# Sixteen designs against a TonB C-terminal domain-containing protein

The target was a TonB C-terminal domain-containing protein from Flavobacteriaceae, possibly one domain of a longer chain.

Target sequence: MNIRNLNFLIFLMALPFLSNGQIPKGHFLDSDGEIKPFKQEKKGLYHYAILSEQPFENNCPKKQSQKKKIICIEDSLSDMLHKKLNLESDYKGRVYIYLTVNEEAEIEDINVTSYPNSDEINGLVENATKELPFKSATYEDKIVKARLWTFLALE

Starting minibinder, 89 residues: MTEEELDKLTKIAEKALPEIVEESPLVKAAKVKLVGPNFDDIIMFRIDIETAKGNDSLAFIAVKPGSDEDKVIEAFKKIVEDSAIESLQ

Here is the predicted structure of the unmutated complex.
């Protein structure tokens, strides 16, 4: 084995650790108890945790740990929604929001679930979400679809 | 999905984390956050992990309501420890 080939092999073994923009690991526990990759991103849909530019205006610092970035983005979206809803409702509960923002900065999919369930609050939250200042998200300089999640505790 | 199903699964997830923190020398702390149910009746959790060396790590797990409690606990423990190992490498 020559020295050049050994150095090349060592470099190749290190490439996974040098990957930029590492994707947070998603797991799905199936009915048989097997852990499988969670594959929502297969169709050009990108998790907000790995985006270069988020699909909405925010003030989250770009230079921080992956965990802090994800928390900041979730909190930023939640805070904007809280401000809209606290002026319009006396509902008290937990509300979960999932949405997809497409390449044209439009909401493509949205799911709002409230506990206790309220069709009225689900509609109000959906409407408030649609009013947010969405923009196109990017990943490595490419415009992409983005999946966002957030949670509201309404008092 | 019902609020009772959501709460039950959240309690199962919260039960698993102290166990792996006690059992694994690599995991200093683990905390679960319910990201929420999605459109397909799948419950998504984010697991915030601190390793024994102080590294931050996180993982996501999707679970269906009615999943077997012991299998959910084992899955959370494995995912937490695997995530800690990977972040230390």
């Amino acid at each position: 084995m020559n020295i050049r080939n050994l150095n090349f092999l060592i470099f190749l073994m290190a490439l996974p650790f040098l990957s930029n923009g590492q994707i947070p690991k998603g797991h799905f526990l199936d009915s048989d108890g097997e852990i499988k990759p969670f594959k929502q991103e297969k169709k050009g849909l990108y998790h907000y945790a790995i985006l270069s530019e988020q699909p909405f205006e925010n003030n989250c610092p770009k230079k921080q740990s992956q965990k802090k970035k994800i928390i900041c983005i979730e909190d930023s979206l939640s805070d904007m929604l809280h401000k809209k809803l606290n002026l319009e409702s006396d509902y008290k509960g937990r509300v979960y929001i999932y949405l997809t923002v497409n390449e044209e900065a439009e909401i493509e999919d949205i799911n709002v679930t409230s506990y206790p369930n309220s069709d009225e609050i689900n509609g109000l939250v959906e409407n408030a979400t649609k009013e947010l200042p969405f923009k196109s998200a990017t990943y490595e300089d490419k415009i992409v679809k983005a999946r966002l999640w957030t949670f509201l505790a309404l008092e | 999905m019902t609020e009772e199903e959501l709460d039950k699964l959240t309690k199962i997830a919260e039960k698993a984390l102290p166990e792996i923190v006690e059992e694994s020398p690599l995991v200093k702390a683990a905390k679960v956050k319910l990201v929420g149910p999605n459109f397909d009746d799948i419950i998504m959790f984010r697991i915030d992990i601190e390793t024994a060396k102080g590294n931050d790590s996180l993982a996501f797990i999707a679970v269906k309501p009615g999943s077997d409690e012991d299998k959910v606990i084992e899955a959370f423990k494995k995912i937490v420890e695997d995530s800690a190992i990977e972040s230390l490498q």

Every structure and every binding outcome described here was computed, and none was measured at the bench.

## 1. T2I + D56H

On the matter of T2I + D56H, binding was predicted to suffer, so the starting design remained the incumbent. D56 sat on the binder's third strand, where it contacted the target's K67 and formed a salt bridge with it. H56 lost that partner and leaned on the target's P16 instead. T2, in the N-terminal loop, only grazed the target's Y115, and I2 did the same. Binder L6 also lost its contact with Y115, and G36 lost a backbone hydrogen bond to Y98. The likeliest reason is that an acid suits a lysine better than histidine does, though the two substitutions were not separated.

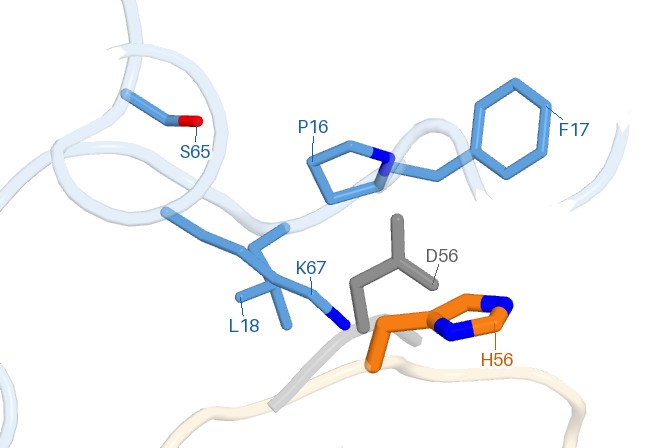
Close-up of D56H, with the old side chain in gray, the new one in orange and target residues P16, F17, L18, S65 and K67 in blue. Dashes in these pictures mark polar contacts in a single prediction; only those that persist from model to model count as bonds in the text.

## 2. A59V + A62R

After A59V + A62R, the binder likely bound as before, and the incumbent was kept. Both positions lie on the third strand. A62 paired through its backbone with the target's H27 and L29 and touched F28 and F38. R62 kept all of this, and its long charged side chain found no acidic partner in the model. V59, like A59, made only marginal contact. Elsewhere, binder M44 gained Y98 and R46 gained I70, while P37 lost Y96 and F60 lost one of its hydrogen bonds to H27. These small gains and losses may simply have cancelled.

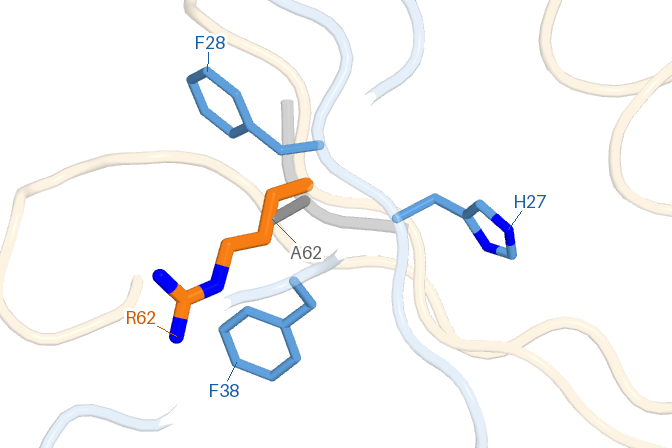
Close-up of A62R beside target residues H27, F28 and F38.

## 3. L9V + V35L

The L9V + V35L variant was thought to leave this binder far better able to bind the target, and it became the incumbent. L9, on the first helix, had no steady contact with the target, and neither did V9. V35, on the first strand, rested against the target's W149. L35 kept that contact, and its backbone now hydrogen-bonded to Y98 and W149. M1 also gained a backbone hydrogen bond to Y115, and K71 reached D32, while G36 lost its bond to Y98. The larger nonpolar side chain probably covers the tryptophan better, which would make V35L the more likely contributor, but L9V was never tested alone.

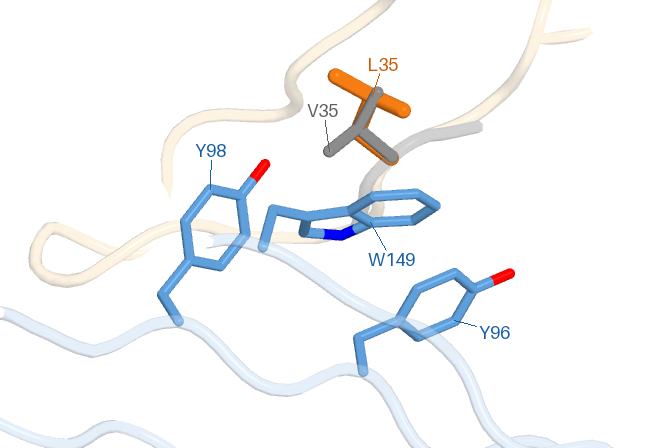
Close-up of V35L, with target residues Y96, Y98 and W149.

## 4. I42V + E86T

Owing to I42V + E86T, the complex was predicted to stay as intact as before, and the incumbent was unchanged. I42, on the second strand, touched the target's F28, and V42 did too. E86, near the end of the second helix, had a salt bridge with K25 and a hydrogen bond to Q22. T86 gave up both and merely touched K25. Binder K64 gained D30 and S31 and I61 gained H27, whereas K71 lost D32, A75 lost L29 and K78 lost I35. The result suggests that the salt bridge to K25 adds little, unless the new contacts made up for it.

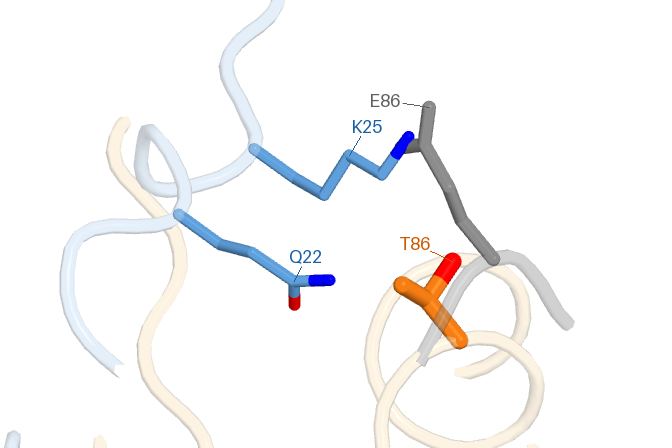
Close-up of E86T, with target residues Q22 and K25.

## 5. L35Y + N55G

My guess, from the model, is that L35Y + N55G weakened binding, and the incumbent stayed. N55, on the third strand, had no steady target contact before or after the change. At position 35, tyrosine kept its contact with the target's W149 and added hydrogen bonds to Y48 and E74. It lost the backbone hydrogen bonds to Y98 and W149 that leucine had made. The new polar contacts evidently did not pay for what was lost, perhaps because this spot beside a tryptophan favors a purely nonpolar side chain.

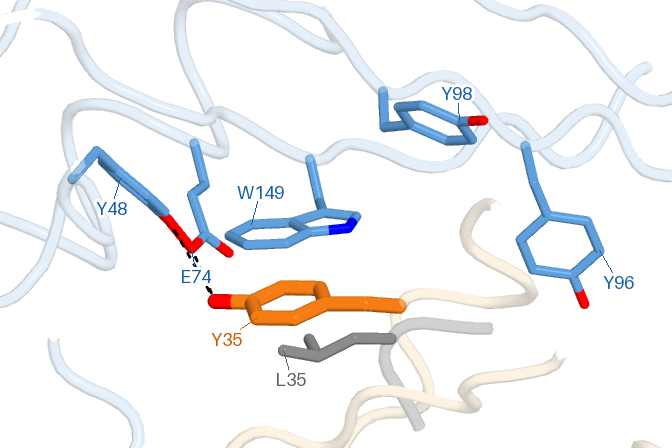
Close-up of L35Y, with target residues Y48, E74, Y96, Y98 and W149.

## 6. D48N + E86D

On the matter of D48N + E86D, binding was predicted to suffer, and the incumbent was retained. D48, on the second strand, lay against the target's K67, and N48 stayed in contact but without a negative charge. On the second helix, D86 kept the salt bridge to K25 and lost the contacts with Q22. Binder K71 also let go of D32. Loss of the charge facing K67 is a plausible cause, but the paired design cannot isolate it.

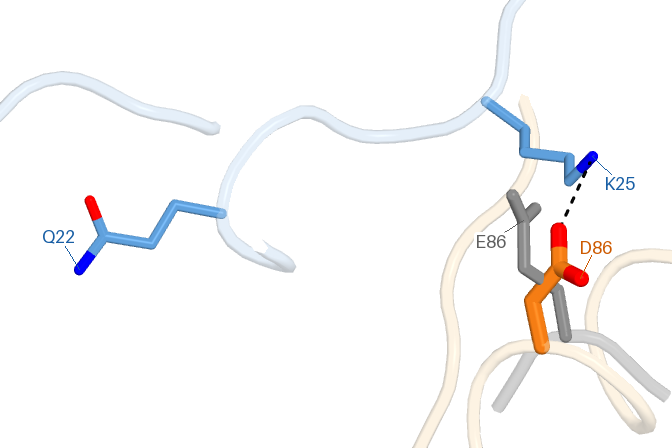
Close-up of E86D, with target residues Q22 and K25.

## 7. E3V + K33R + S87K

After E3V + K33R + S87K, the binder likely bound far more loosely, and the incumbent stood. E3, on the first helix, formed a salt bridge with the target's R94 and also touched Y115. V3 kept only Y115. On the first strand, R33 did better than K33 on paper, gaining a salt bridge with E74 and a contact with F151. At the end of the second helix, K87 lost the backbone hydrogen bond that S87 had made to Q22, and M1 lost its own to Y115. The unpaired R94 probably accounts for part of the loss, though three substitutions changed at once.

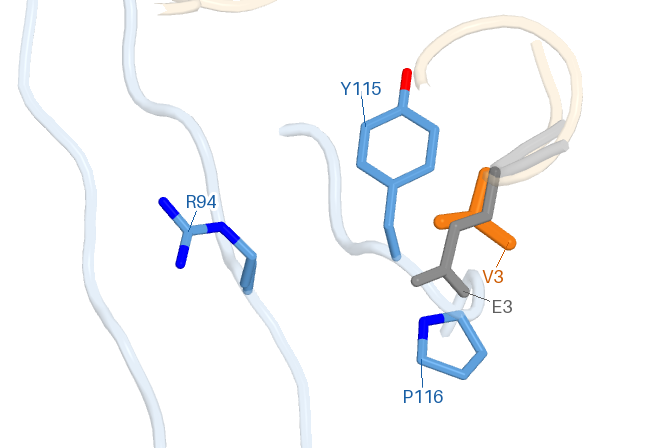
Close-up of E3V, with target residues R94, Y115 and P116.

## 8. L6Q + L58M

The L6Q + L58M variant was thought to leave this binder much less able to bind the target, and the incumbent held. L6, on the first helix, rested on the target's Y115. Q6 still touched it and added a hydrogen bond. M58, on the third strand, kept I70 and gained P24 and K67. Against these gains, M1 lost its backbone bond to Y115 and L34 lost Y96. Contact lists alone would not have foretold so large a drop. One possibility is that a polar glutamine is a poor replacement for leucine against an aromatic ring.

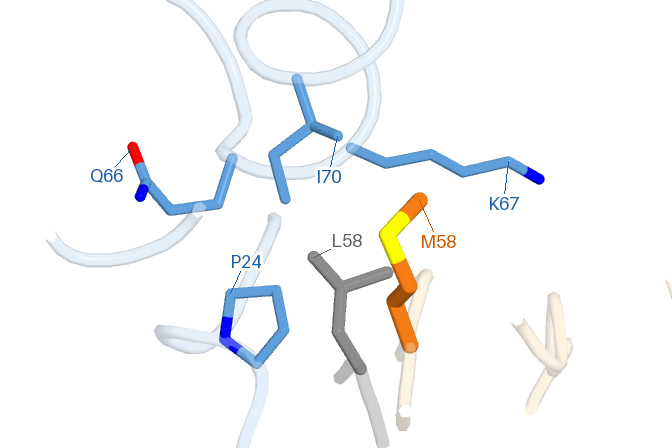
Close-up of L58M, with target residues P24, Q66, K67 and I70.

## 9. L35N + A62E + E86D

Owing to L35N + A62E + E86D, the complex was predicted to weaken, and the incumbent was kept. On the first strand, N35 lost W149 and swapped its backbone hydrogen bonds for one to Y96. On the third strand, E62 touched only F28, losing F38 and the backbone pairing with H27 and L29. D86, on the second helix, kept contact with K25 but not the salt bridge. L34 and K71 lost their contacts with Y96 and D32. The small polar asparagine probably suited the tryptophan badly, but the other two changes may have contributed.

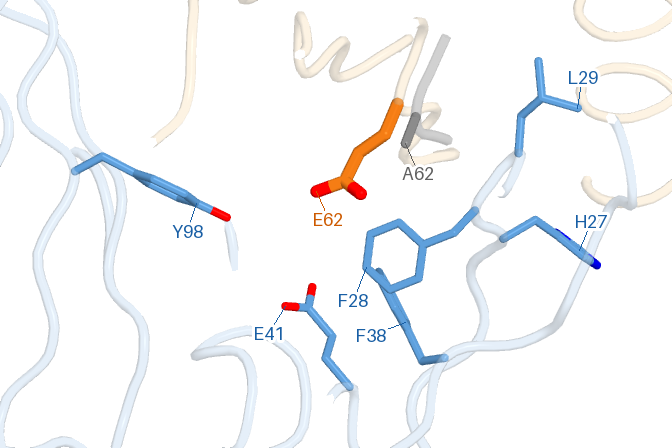
Close-up of A62E, with target residues H27, F28, L29, F38, E41 and Y98.

## 10. E3S + A62V + A75V

My guess, again from the model, is that E3S + A62V + A75V weakened binding, so the incumbent did not change. S3, on the first helix, lost the salt bridge to the target's R94 and only brushed Y115 and P116. V62, on the third strand, kept its backbone pairing and F28 but lost F38. V75, on the second helix, still touched L29 and I35. Nearby, I79 lost I35 and K71 lost D32, while K64 gained D30. The missing acid opposite R94 is the clearest candidate.

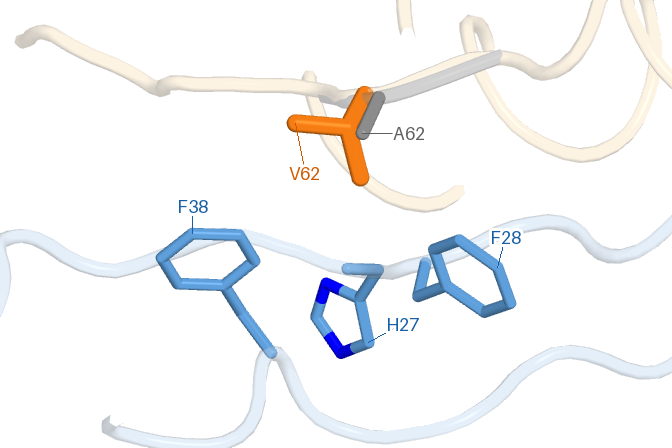
Close-up of A62V, with target residues H27, F28 and F38.

## 11. K64Q + S67A

On the matter of K64Q + S67A, binding was predicted to improve, and this design became the incumbent. K64, at the end of the third strand, had only grazed the target's L29. Q64 touched F28, D30 and S31, paired with L29 through its backbone, and used its side chain to hydrogen-bond the backbone of S31. In the following loop, A67 gained backbone pairing with S31 and a contact with D32. F60 lost a backbone bond to K25, and K71 lost D32. The extra hydrogen bonding along this edge probably helped, with credit shared between the two substitutions.

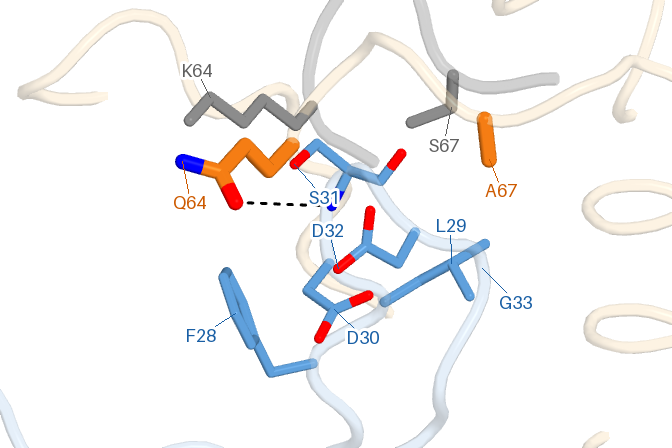
Close-up of K64Q and S67A, with target residues F28, L29, D30, S31, D32 and G33.

## 12. D56W + A62L

After D56W + A62L, the binder likely bound far more loosely, and the incumbent remained. Both positions are on the third strand. D56 had a salt bridge with the target's K67 and a hydrogen bond to S65, and W56 kept only contact with K67. L62 held its backbone pairing and touched both F28 and F38. Binder N38 and F60 even gained Y98 and I70. Losing the acid opposite K67 is the most visible damage, though the share owed to A62L is unknown.

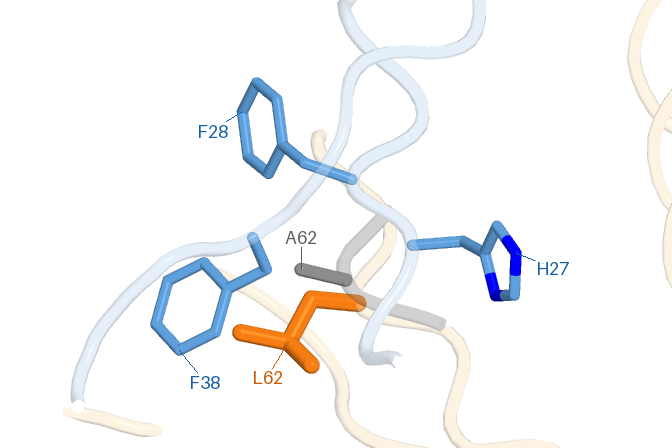
Close-up of A62L, with target residues H27, F28 and F38.

## 13. F60N + A75F + I79H

The F60N + A75F + I79H variant was thought to leave this binder just as able to bind the target, and the incumbent was kept. On the third strand, F60 had touched P24, H47, Y48 and A49 and paired with H27, and N60 lost everything. On the second helix, H79 lost H27 and I35, while F75 kept L29 and I35 and added F28. The binder also shifted on the target, with L35 regaining backbone hydrogen bonds to Y98 and W149. That shift may have compensated, but the contacts do not really explain such an even result.

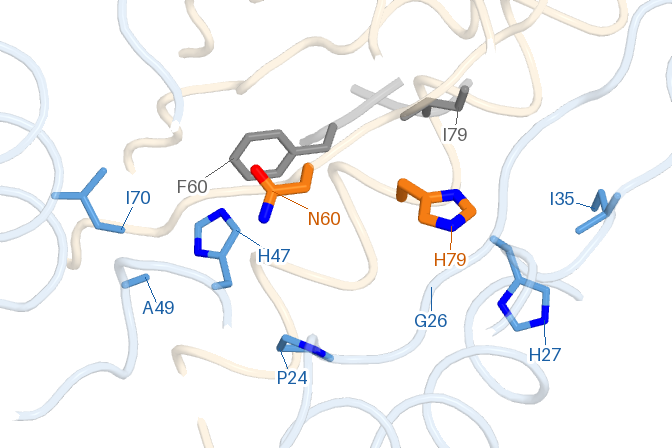
Close-up of F60N and I79H, with target residues P24, G26, H27, I35, H47, A49 and I70.

## 14. F39P + I61V + A62K

Owing to F39P + I61V + A62K, the complex was predicted to strengthen, and this design became the incumbent. P39, in the loop after the first strand, settled against the target's Y98 and N111, where F39 had only brushed Y98. On the third strand, V61 stayed marginal. K62 kept its backbone pairing, touched F28, F38 and W149, and formed a salt bridge with E41. Binder K33 gained a salt bridge with E74, while D56 lost S65 and R46 lost I70. A positive charge near E41 is a sensible explanation, but P39 may deserve part of the credit.

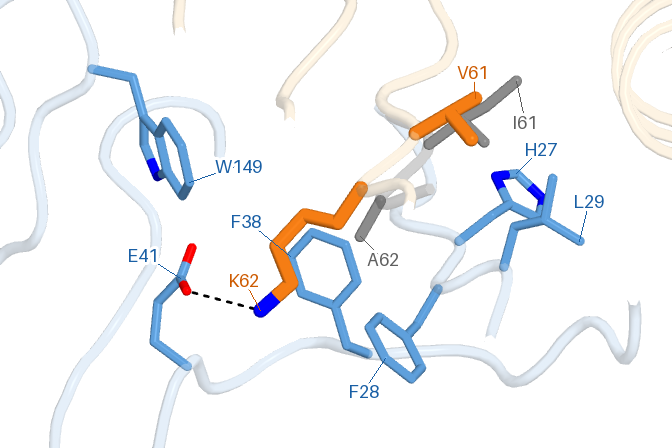
Close-up of A62K and I61V, with target residues H27, F28, L29, F38, E41 and W149.

## 15. F60G + V61N

My guess, on the computed evidence, is that F60G + V61N weakened binding badly, and the incumbent stayed in place. Both residues are on the third strand. F60 had touched the target's P24, H47 and A49 and paired with K25 and H27. G60 kept only the pairing with H27. N61 gained contact with L29. Binder L58 lost P24, K62 lost W149 and A67 lost its pairing with S31. Removing a large aromatic side chain probably left a gap, though V61N changed at the same time.

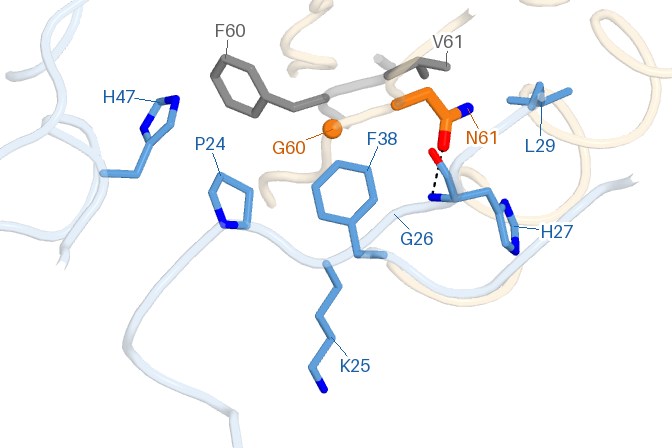
Close-up of F60G and V61N, with target residues P24, K25, G26, H27, L29, F38 and H47.

## 16. M44Q + D48E

On the matter of M44Q + D48E, binding was predicted to suffer, and the incumbent was not replaced. Both positions are on the second strand. Q44 kept M44's contact with the target's W149 and gained a hydrogen bond to H47. E48 kept its contact with K67. Binder K62 lost W149 and K71 lost G33. A polar side chain may suit the tryptophan less well than methionine did, but the contacts explain this result only weakly.

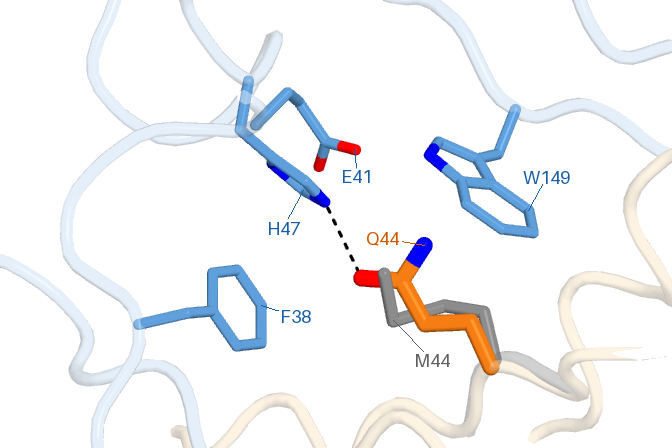
Close-up of M44Q, with target residues F38, E41, H47 and W149.

## The final design

The best design overall was the one from the fourteenth trial, predicted to bind far better than the start. It carries L9V, V35L, F39P, I61V, A62K, K64Q and S67A.

Final sequence: MTEEELDKVTKIAEKALPEIVEESPLVKAAKVKLLGPNPDDIIMFRIDIETAKGNDSLAFVKVQPGADEDKVIEAFKKIVEDSAIESLQ

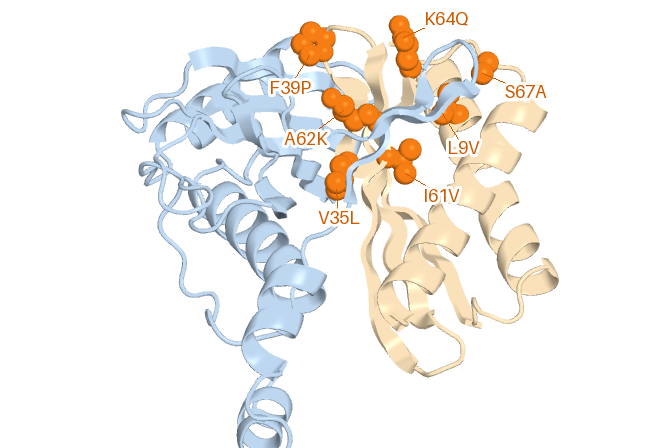
The whole final complex, with the target in pale blue, the binder in pale orange and the side chains that differ from the start shown as orange spheres.

## What this target wants from a binder

The predictions favor a nonpolar side chain at position 35, against the target's W149. Leucine came with the largest gain, while tyrosine and asparagine both came with losses. Methionine at 44, near the same tryptophan, and leucine at 6, against Y115, also look worth keeping.

Charge matters at several places. An acid at 3 faces R94, and both designs without it fell. An acid at 56 faces K67, and histidine and tryptophan there both accompanied losses. Aspartate at 48 also looks preferable, since asparagine and glutamate each appeared in weaker designs. At 62, near E41, lysine came with a gain, arginine was neutral, and glutamate, valine and leucine came with losses, so a positive charge is favored, though always tested alongside other changes. The salt bridge from 86 to K25 seems less critical, because threonine was tolerated.

Glutamine at 64 and alanine at 67 are favored as a pair along the D30 to D32 edge, as is proline at 39 near Y98 and N111, though its own share is unknown. Phenylalanine at 60 is the safer choice: glycine came with a large loss, yet asparagine was tolerated when the binder shifted.

What to avoid, on this evidence, is stripping the acids that face R94 and K67, or placing polar groups against W149, even when they bring new hydrogen bonds. Most substitutions were tested in company, so these remain leanings rather than rules.